A lone arginine stands among the many aspartates of this site, on a DUF4247 domain-containing protein from Rhodococcus. The binder is a helical miniprotein of 89 residues. Every structure and outcome here comes from computer modelling, not from measurement.

Target: MIGAALLATPACGSQARDHIADTYEYRGTSGDIDTYYSPDPVGTTVSRIVAEDEPAARQADGGNEYLRYDDDIVTVGAAPEGGSTITVEDLDGRYSSGGFVFLGPGFTPGSPAAGNPAGGSGSAK

Starting binder: MKELKKLVKRVKRGIYLMKHTAKKTGDKELLREAEERFAILKSVENMIDSMEELVEEFKEAGLYEKYMKDQEEEFQKKFKKYLEELLNQ

Computed backbone of the complex, before any changes:
Amino acid sequence: MIGAALLATPACGSQARDHIADTYEYRGTSGDIDTYYSPDPVGTTVSRIVAEDEPAARQADGGNEYLRYDDDIVTVGAAPEGGSTITVEDLDGRYSSGGFVFLGPGFTPGSPAAGNPAGGSGSAK
Amino acid sequence: MKELKKLVKRVKRGIYLMKHTAKKTGDKELLREAEERFAILKSVENMIDSMEELVEEFKEAGLYEKYMKDQEEEFQKKFKKYLEELLNQ
Repeated sequence: MIGAALLATPACGSQARDHIADTYEYRGTSGDIDTYYSPDPVGTTVSRIVAEDEPAARQADGGNEYLRYDDDIVTVGAAPEGGSTITVEDLDGRYSSGGFVFLGPGFTPGSPAAGNPAGGSGSAK
Repeated sequence: MKELKKLVKRVKRGIYLMKHTAKKTGDKELLREAEERFAILKSVENMIDSMEELVEEFKEAGLYEKYMKDQEEEFQKKFKKYLEELLNQ
């Protein structure tokens, strides 16, 4: 009943953002970026998130893992106290300004959605 | 619709915080309230997605300016107000 069955209604939107908010310790919001904490290493944390919701694009860089979804981009990196820091942000900010193009295909504004049937944010608006 | 989707995300964040608090404290009534609010929010998300799809259909048919533009604007105004009220709860 709890979690996925809260409404027994058809789900639309990003499962990764919902999963992260439901699963990990909230640490705060700065601007449009939400920050969470995982006690697990980066690789383990990423594997759990991907198992819940497959991203449209995935790339490792500089010790961070970047997961691009239809409406969000998720970054997982090592936390100073151990474990992992997870950030979740909309595609409206840095992403739409090209802030993630260094990661390659799939992180350029306008990249294809992850199979979202309608209302996806894969196109620039 | 972008603004509406941002408001939905903010309301969801609050609901997940309610859910975590309820689980930590064993407060079953707070958990039930969080689940009820989540149900309402999912319905709102579905309506937003449906409106986006309808808008695209009217644009493809060349009928958006004549028949849909004012309705979309009224929809966004009403739903923005409703979502902002949810944030103040």

The binder meets the site with its first helix. Edits always name binder residues, and each round is compared with the running best, initially the starting binder.

Round 1. R13 forms a salt bridge with target D34, while K42, in helix 2, has no steady contact. Any binding benefit from R13→W + K42→E?

Prediction: None, the pair is a large liability. The model cannot place the variant reliably. Tryptophan gives up the salt bridge and may be too bulky here.

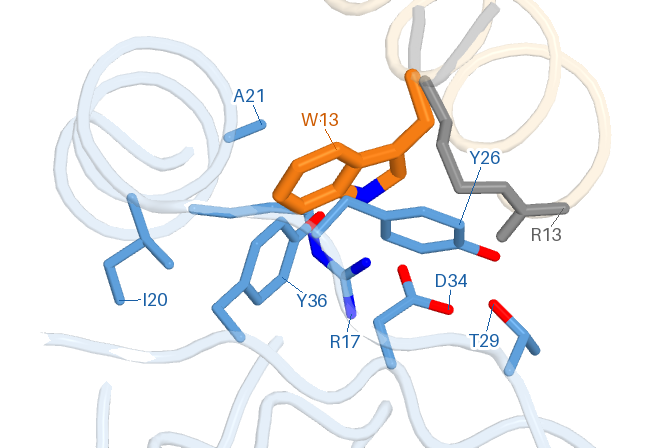
R13→W on the earlier pose near target Y26, D34 and Y36, with the old side chain gray, the new one orange and target residues blue. In every panel, a dashed line is a polar contact in that particular model; a bond that most other predictions lack is treated as absent in the text.

Round 2. R13 still pairs with target D34, and E35, in helix 2, has no regular partner. Does binding survive R13→E + E35→K intact?

Prediction: No, it weakens greatly. No dependable pose emerges. Glutamate probably repels the aspartate that arginine attracted.

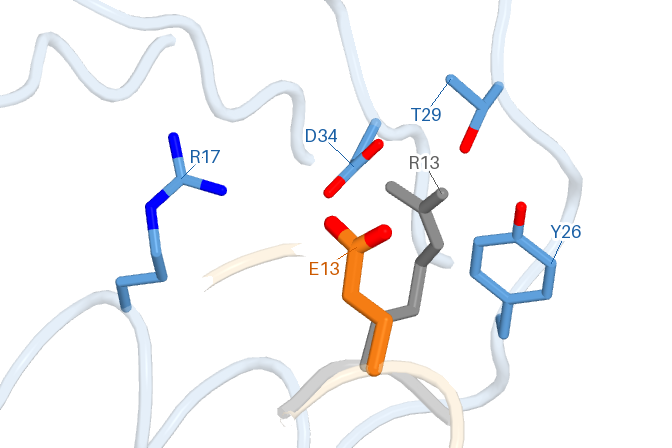
R13→E on the earlier pose, near target R17, Y26 and D34.

Round 3. K2 makes a salt bridge with target D92, as R13 does with target D34. Which direction does affinity move with K2→H + R13→T?

Prediction: Upward, and both edits enter the running best. The binder shifts. H2 hydrogen-bonds to target D90 and D92, while T13 rests against target Y26 and hydrogen-bonds to D34. Binder K6 now lies against target D90, and binder R10 bridges to target D34, though near the like-charged R17. Shorter polar side chains may let the helix settle better, but neither edit can take the credit alone.

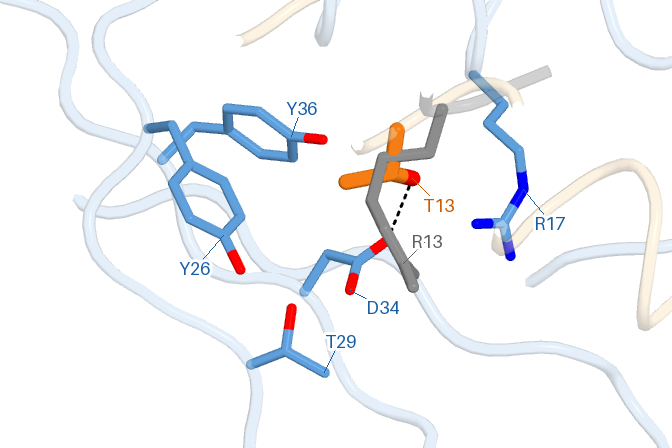
R13→T beside target Y26, T29 and D34.

Round 4. H2 hydrogen-bonds to target D90 and D92, and D49, in helix 2, grazes target C12. Hypothetically, would H2→S + D49→K make binding worse or better?

Prediction: Much worse. S2 only brushes target D92, and K49 finds no lasting partner. Binder K6 and K9 gain some packing, but serine seems too short to replace histidine's hydrogen bonds.

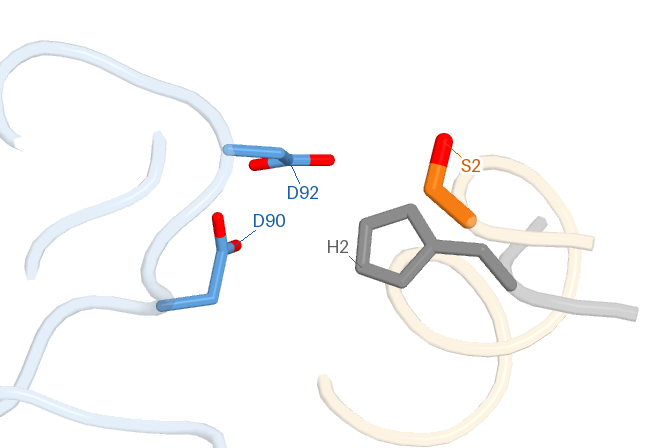
H2→S near target D90 and D92.

Round 5. D49 lightly touches target C12, and its helix 2 neighbour E53 has no steady contact. Claim: the D49→V + E53→V variant binds better than the running best. Agree or disagree?

Prediction: Disagree, it binds far worse. Its placement becomes uncertain, which such sparse contacts do not explain. Two valines, which favor helices poorly, might unsettle the binder itself.

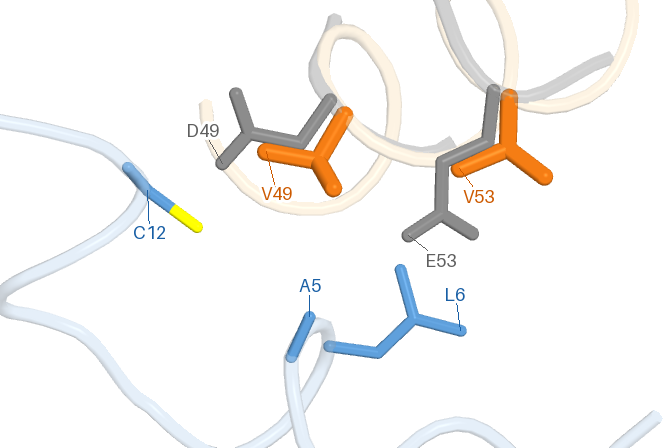
D49→V + E53→V on the earlier pose, near target A5, L6 and C12.

Round 6. R10 bridges to target D34 close to target R17, while E53 stays off the interface. Does R10→Y + E53→L render the binder less effective?

Prediction: Yes, far less effective. The model settles on no clear arrangement. Tyrosine cannot form the salt bridge, which perhaps matters more than relieving repulsion from target R17.

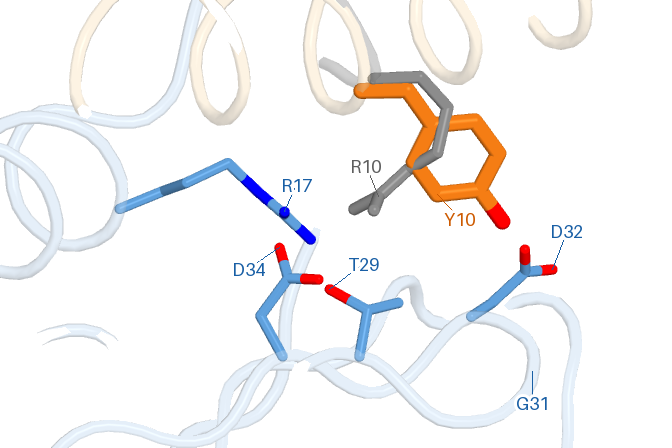
R10→Y on the earlier pose, near target R17, D32 and D34.

Round 7. K6 bridges to target D32 and D92 and lies against D90, while R10 pairs with target D34. Any binding benefit from K6→S + R10→I?

Prediction: None, and the cost is large. The complex cannot be modelled with confidence. Removing two positive charges that face aspartates is the likely cause.

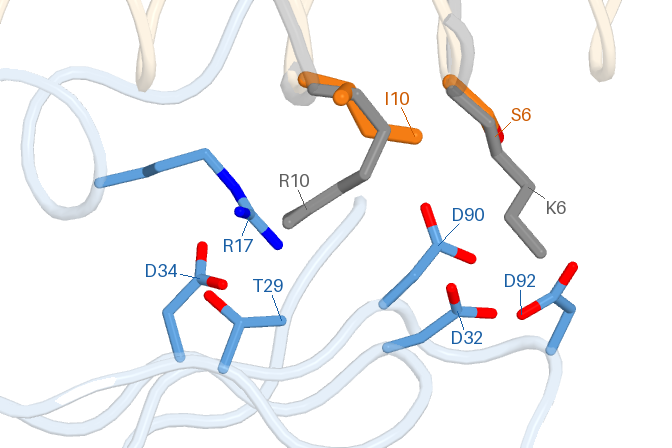
K6→S + R10→I on the earlier pose, near target D32, D34, D90 and D92.

Round 8. Y16 lies across D18, A21 and D22 on a target helix, and L17 leans on target Y26. Does binding survive Y16→S + L17→K intact?

Prediction: No, it weakens. The binder shifts, and both new residues touch target Y26. Binder H2 loses its hydrogen bond to target D90, and R10 its bridge to target D34. Serine probably cannot cover the surface the ring did.

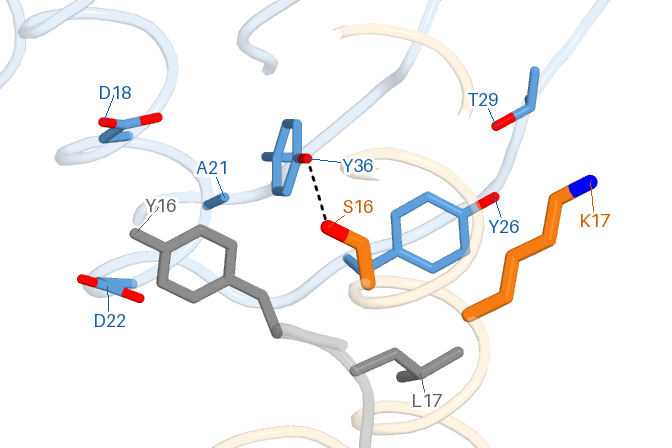
Y16→S + L17→K near target D18, A21, D22 and Y26.

Round 9. Y16 covers target D18, A21 and D22, while V44, in helix 2, has no steady contact. Which direction does affinity move with Y16→R + V44→I?

Prediction: Steeply downward. No trustworthy pose is found. Arginine might seem suited to two aspartates, but this patch may need a flat ring more than a charge.

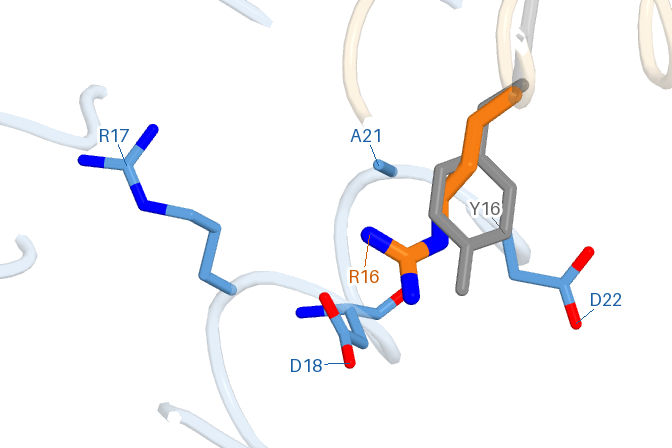
Y16→R on the earlier pose, near target D18, A21 and D22.

Round 10. Neither V11, in helix 1, nor L41, in helix 2, touches the target consistently. Hypothetically, would V11→I + L41→M make binding worse or better?

Prediction: Better, and both edits are carried forward. The new residues also stay off the target, and binder K12 stops packing against target D18 while keeping its salt bridge. The contacts do not explain the gain, though improved packing within the binder is possible.

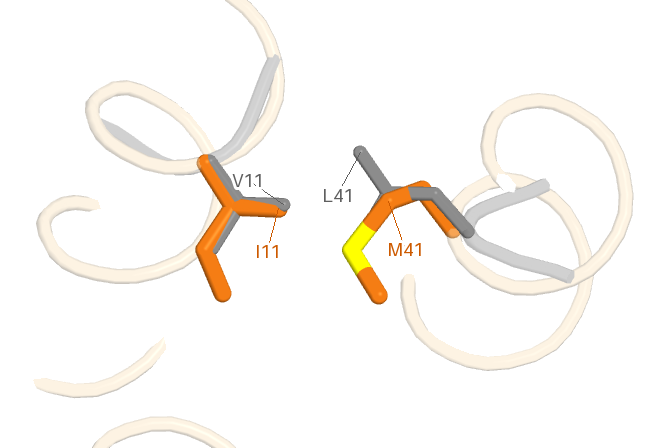
V11→I + L41→M, with no target residue close enough to draw.

Round 11. K12 bridges to target D18, and D49 now rests on target C12. Claim: the K12→R + D49→M variant binds better than the running best. Agree or disagree?

Prediction: Disagree, it binds worse. R12 keeps the bridge and hydrogen-bonds to the backbone of target C12, a residue that binder V8 and E45 also engage. M49 reaches target P10, but binder K6 comes away from target D90. New contacts along this loop may come at the expense of the fit elsewhere.

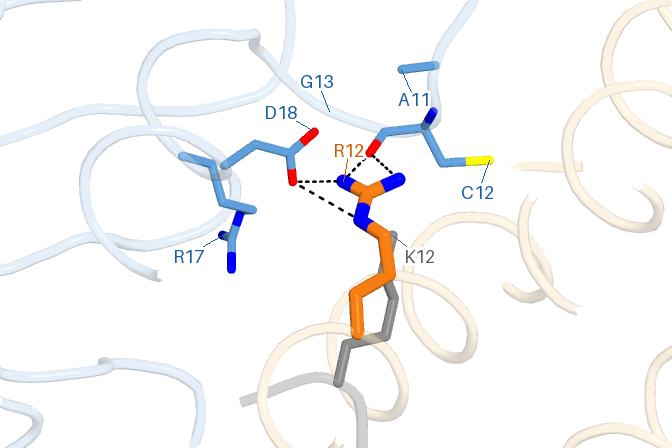
K12→R near target C12, R17 and D18.

Round 12. K6 bridges to target D32 and D92, and R10 to target D34. Does K6→M + R10→K render the binder less effective?

Prediction: Yes, by a wide margin. M6 lies against target D32 and D90 but has no charge to pair with them, and K10 switches from target D34 to D32. Nonpolar contact seems a poor substitute for the original network of charges.

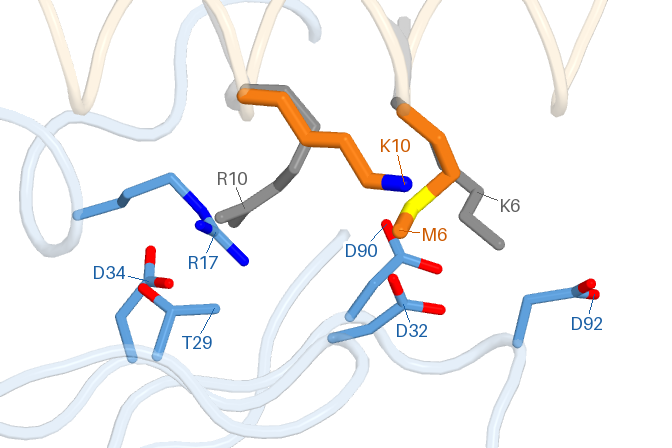
K6→M + R10→K among target D32, D34, D90 and D92.

Round 13. H2 hydrogen-bonds to target D90 and D92, and E45, in helix 2, rests on target C12. Any binding benefit from H2→W + E45→I?

Prediction: None, the pair is a liability. The pose shifts, with W2 against target D71, D92 and P117, and I45 against target A11 and C12. Histidine's hydrogen bonds vanish, as does binder K6's packing against target D90, and the extra bulk apparently fails to compensate.

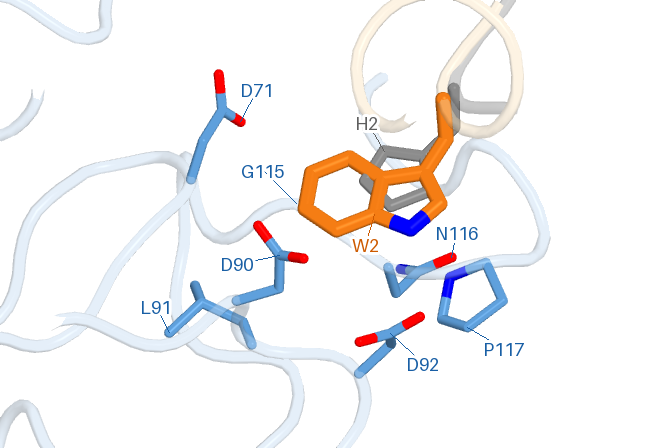
H2→W near target D71, D92 and P117, with the old binder laid onto the new pose.

Round 14. H2 holds target D90 and D92, while Y16 covers target D18, A21 and D22. Does binding survive H2→S + Y16→N intact?

Prediction: No, it weakens sharply. The binder's position is left in doubt. Shrinking both rings probably loosens both ends of the contact helix.

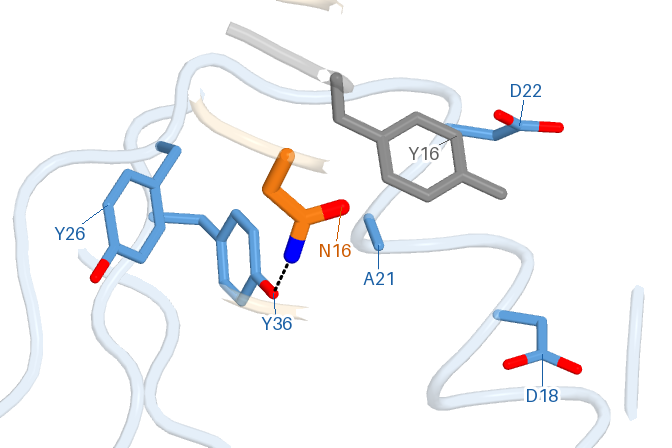
Y16→N near target D18, A21 and D22.

Round 15. K5, in helix 1, just reaches target D71, and Q71, in helix 3, has no steady contact. Which direction does affinity move with K5→R + Q71→P?

Prediction: Upward, and both edits join the running best. R5 only skims target C12, and P71 stays clear of the target, so the contacts offer no explanation. Proline often bends a helix and might adjust the binder's shape.

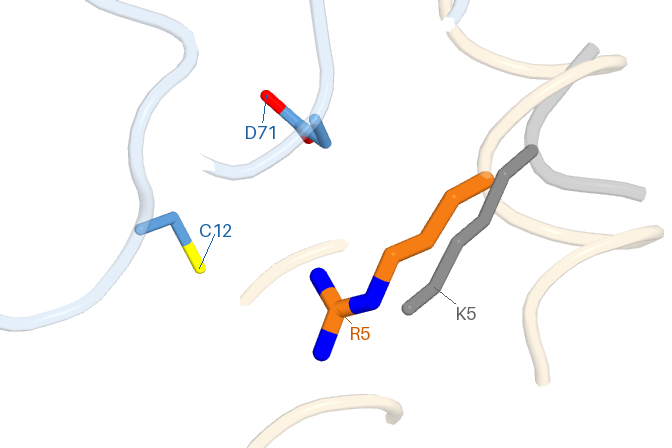
K5→R near target C12 and D71.

Round 16. K6 bridges to target D32 and D92, while E72, in helix 3, has no regular partner. Hypothetically, would K6→R + E72→R make binding worse or better?

Prediction: Much worse. R6 bridges only to target D32, and R72 makes no steady contact. Binder R10 gains a bridge to target D32, but binder H2 loses both hydrogen bonds. The charge at position 6 is unchanged, so arginine's larger head may disturb this cluster.

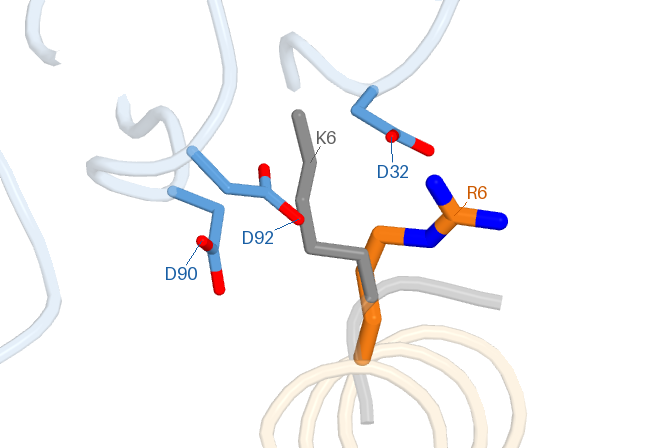
K6→R among target D32, D90 and D92.

Round 17. D49 grazes target C12, and Y64, in helix 3, lies outside the interface. Claim: the D49→E + Y64→K variant binds better than the running best. Agree or disagree?

Prediction: Disagree, it is about equal, and the running best stays. Neither new residue contacts the target steadily, and binder H2 loses its hydrogen bond to target D92. Keeping position 49 acidic may be why this swap is tolerated.

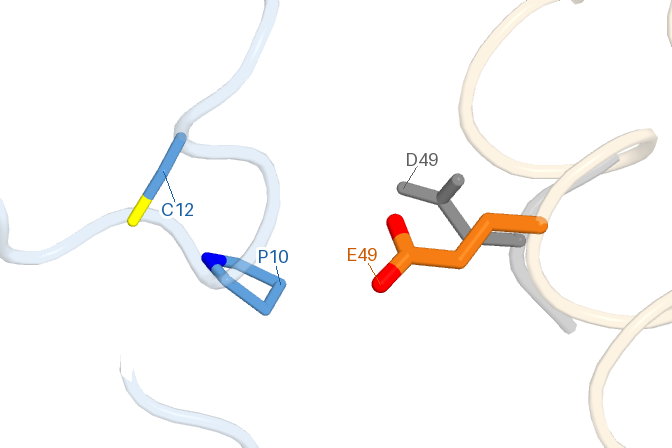
D49→E near target P10 and C12.

Round 18. K12 pairs with target D18, and E72 remains off the interface. Does K12→I + E72→A render the binder less effective?

Prediction: Yes, far less effective. The model finds no convincing placement. Isoleucine cannot make the salt bridge, a plausible cause, though the loss of E72 may contribute.

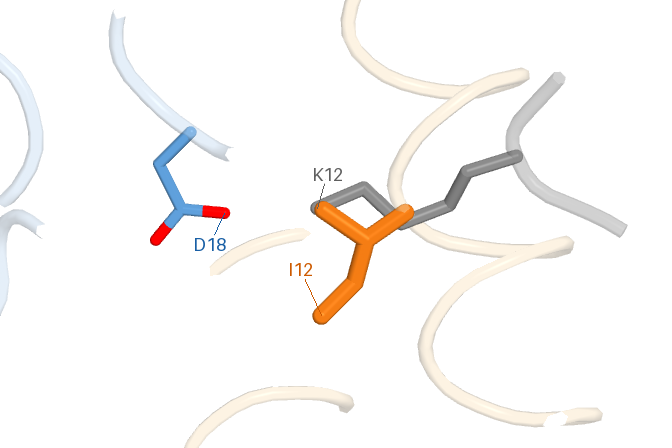
K12→I beside target D18.

The overall best is the round 15 design, carrying K2→H + K5→R + V11→I + R13→T + L41→M + Q71→P. It is predicted to bind far better than the starting binder, with a confidently modelled interface.

Final binder: MHELRKLVKRIKTGIYLMKHTAKKTGDKELLREAEERFAIMKSVENMIDSMEELVEEFKEAGLYEKYMKDPEEEFQKKFKKYLEELLNQ

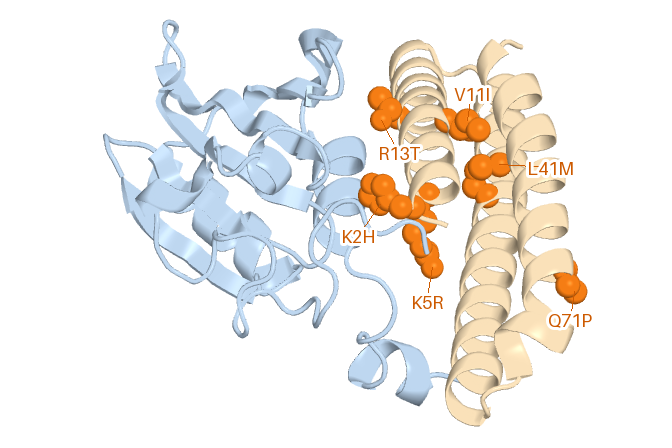
The final complex, with the target pale blue, the binder pale orange and side chains changed from the start as orange spheres.

For this acidic site, the predictions favor a positively charged helix with particular side-chain shapes, although paired edits make each position's role an inference. They favor lysine at binder position 6 for target D32 and D92, arginine at 10 for D34, and lysine at 12 for D18. Binder K9 bridges to target D71, D72 and D90, and binder K19 to target D22, but neither is tested.

They also favor histidine at position 2 for target D90 and D92, a small hydrogen-bonding threonine at 13 for D34 and Y26, and tyrosine at 16 across D18, A21 and D22. Binder L17 adds nonpolar contact with target Y26.

The predictions argue against bulky rings or acids at 13, replacing the rings at 2 and 16, removing the acid at 49, and trading salt bridges for nonpolar contact. Even swaps between lysine and arginine at 6, 10 and 12 appear only in variants predicted to bind less well.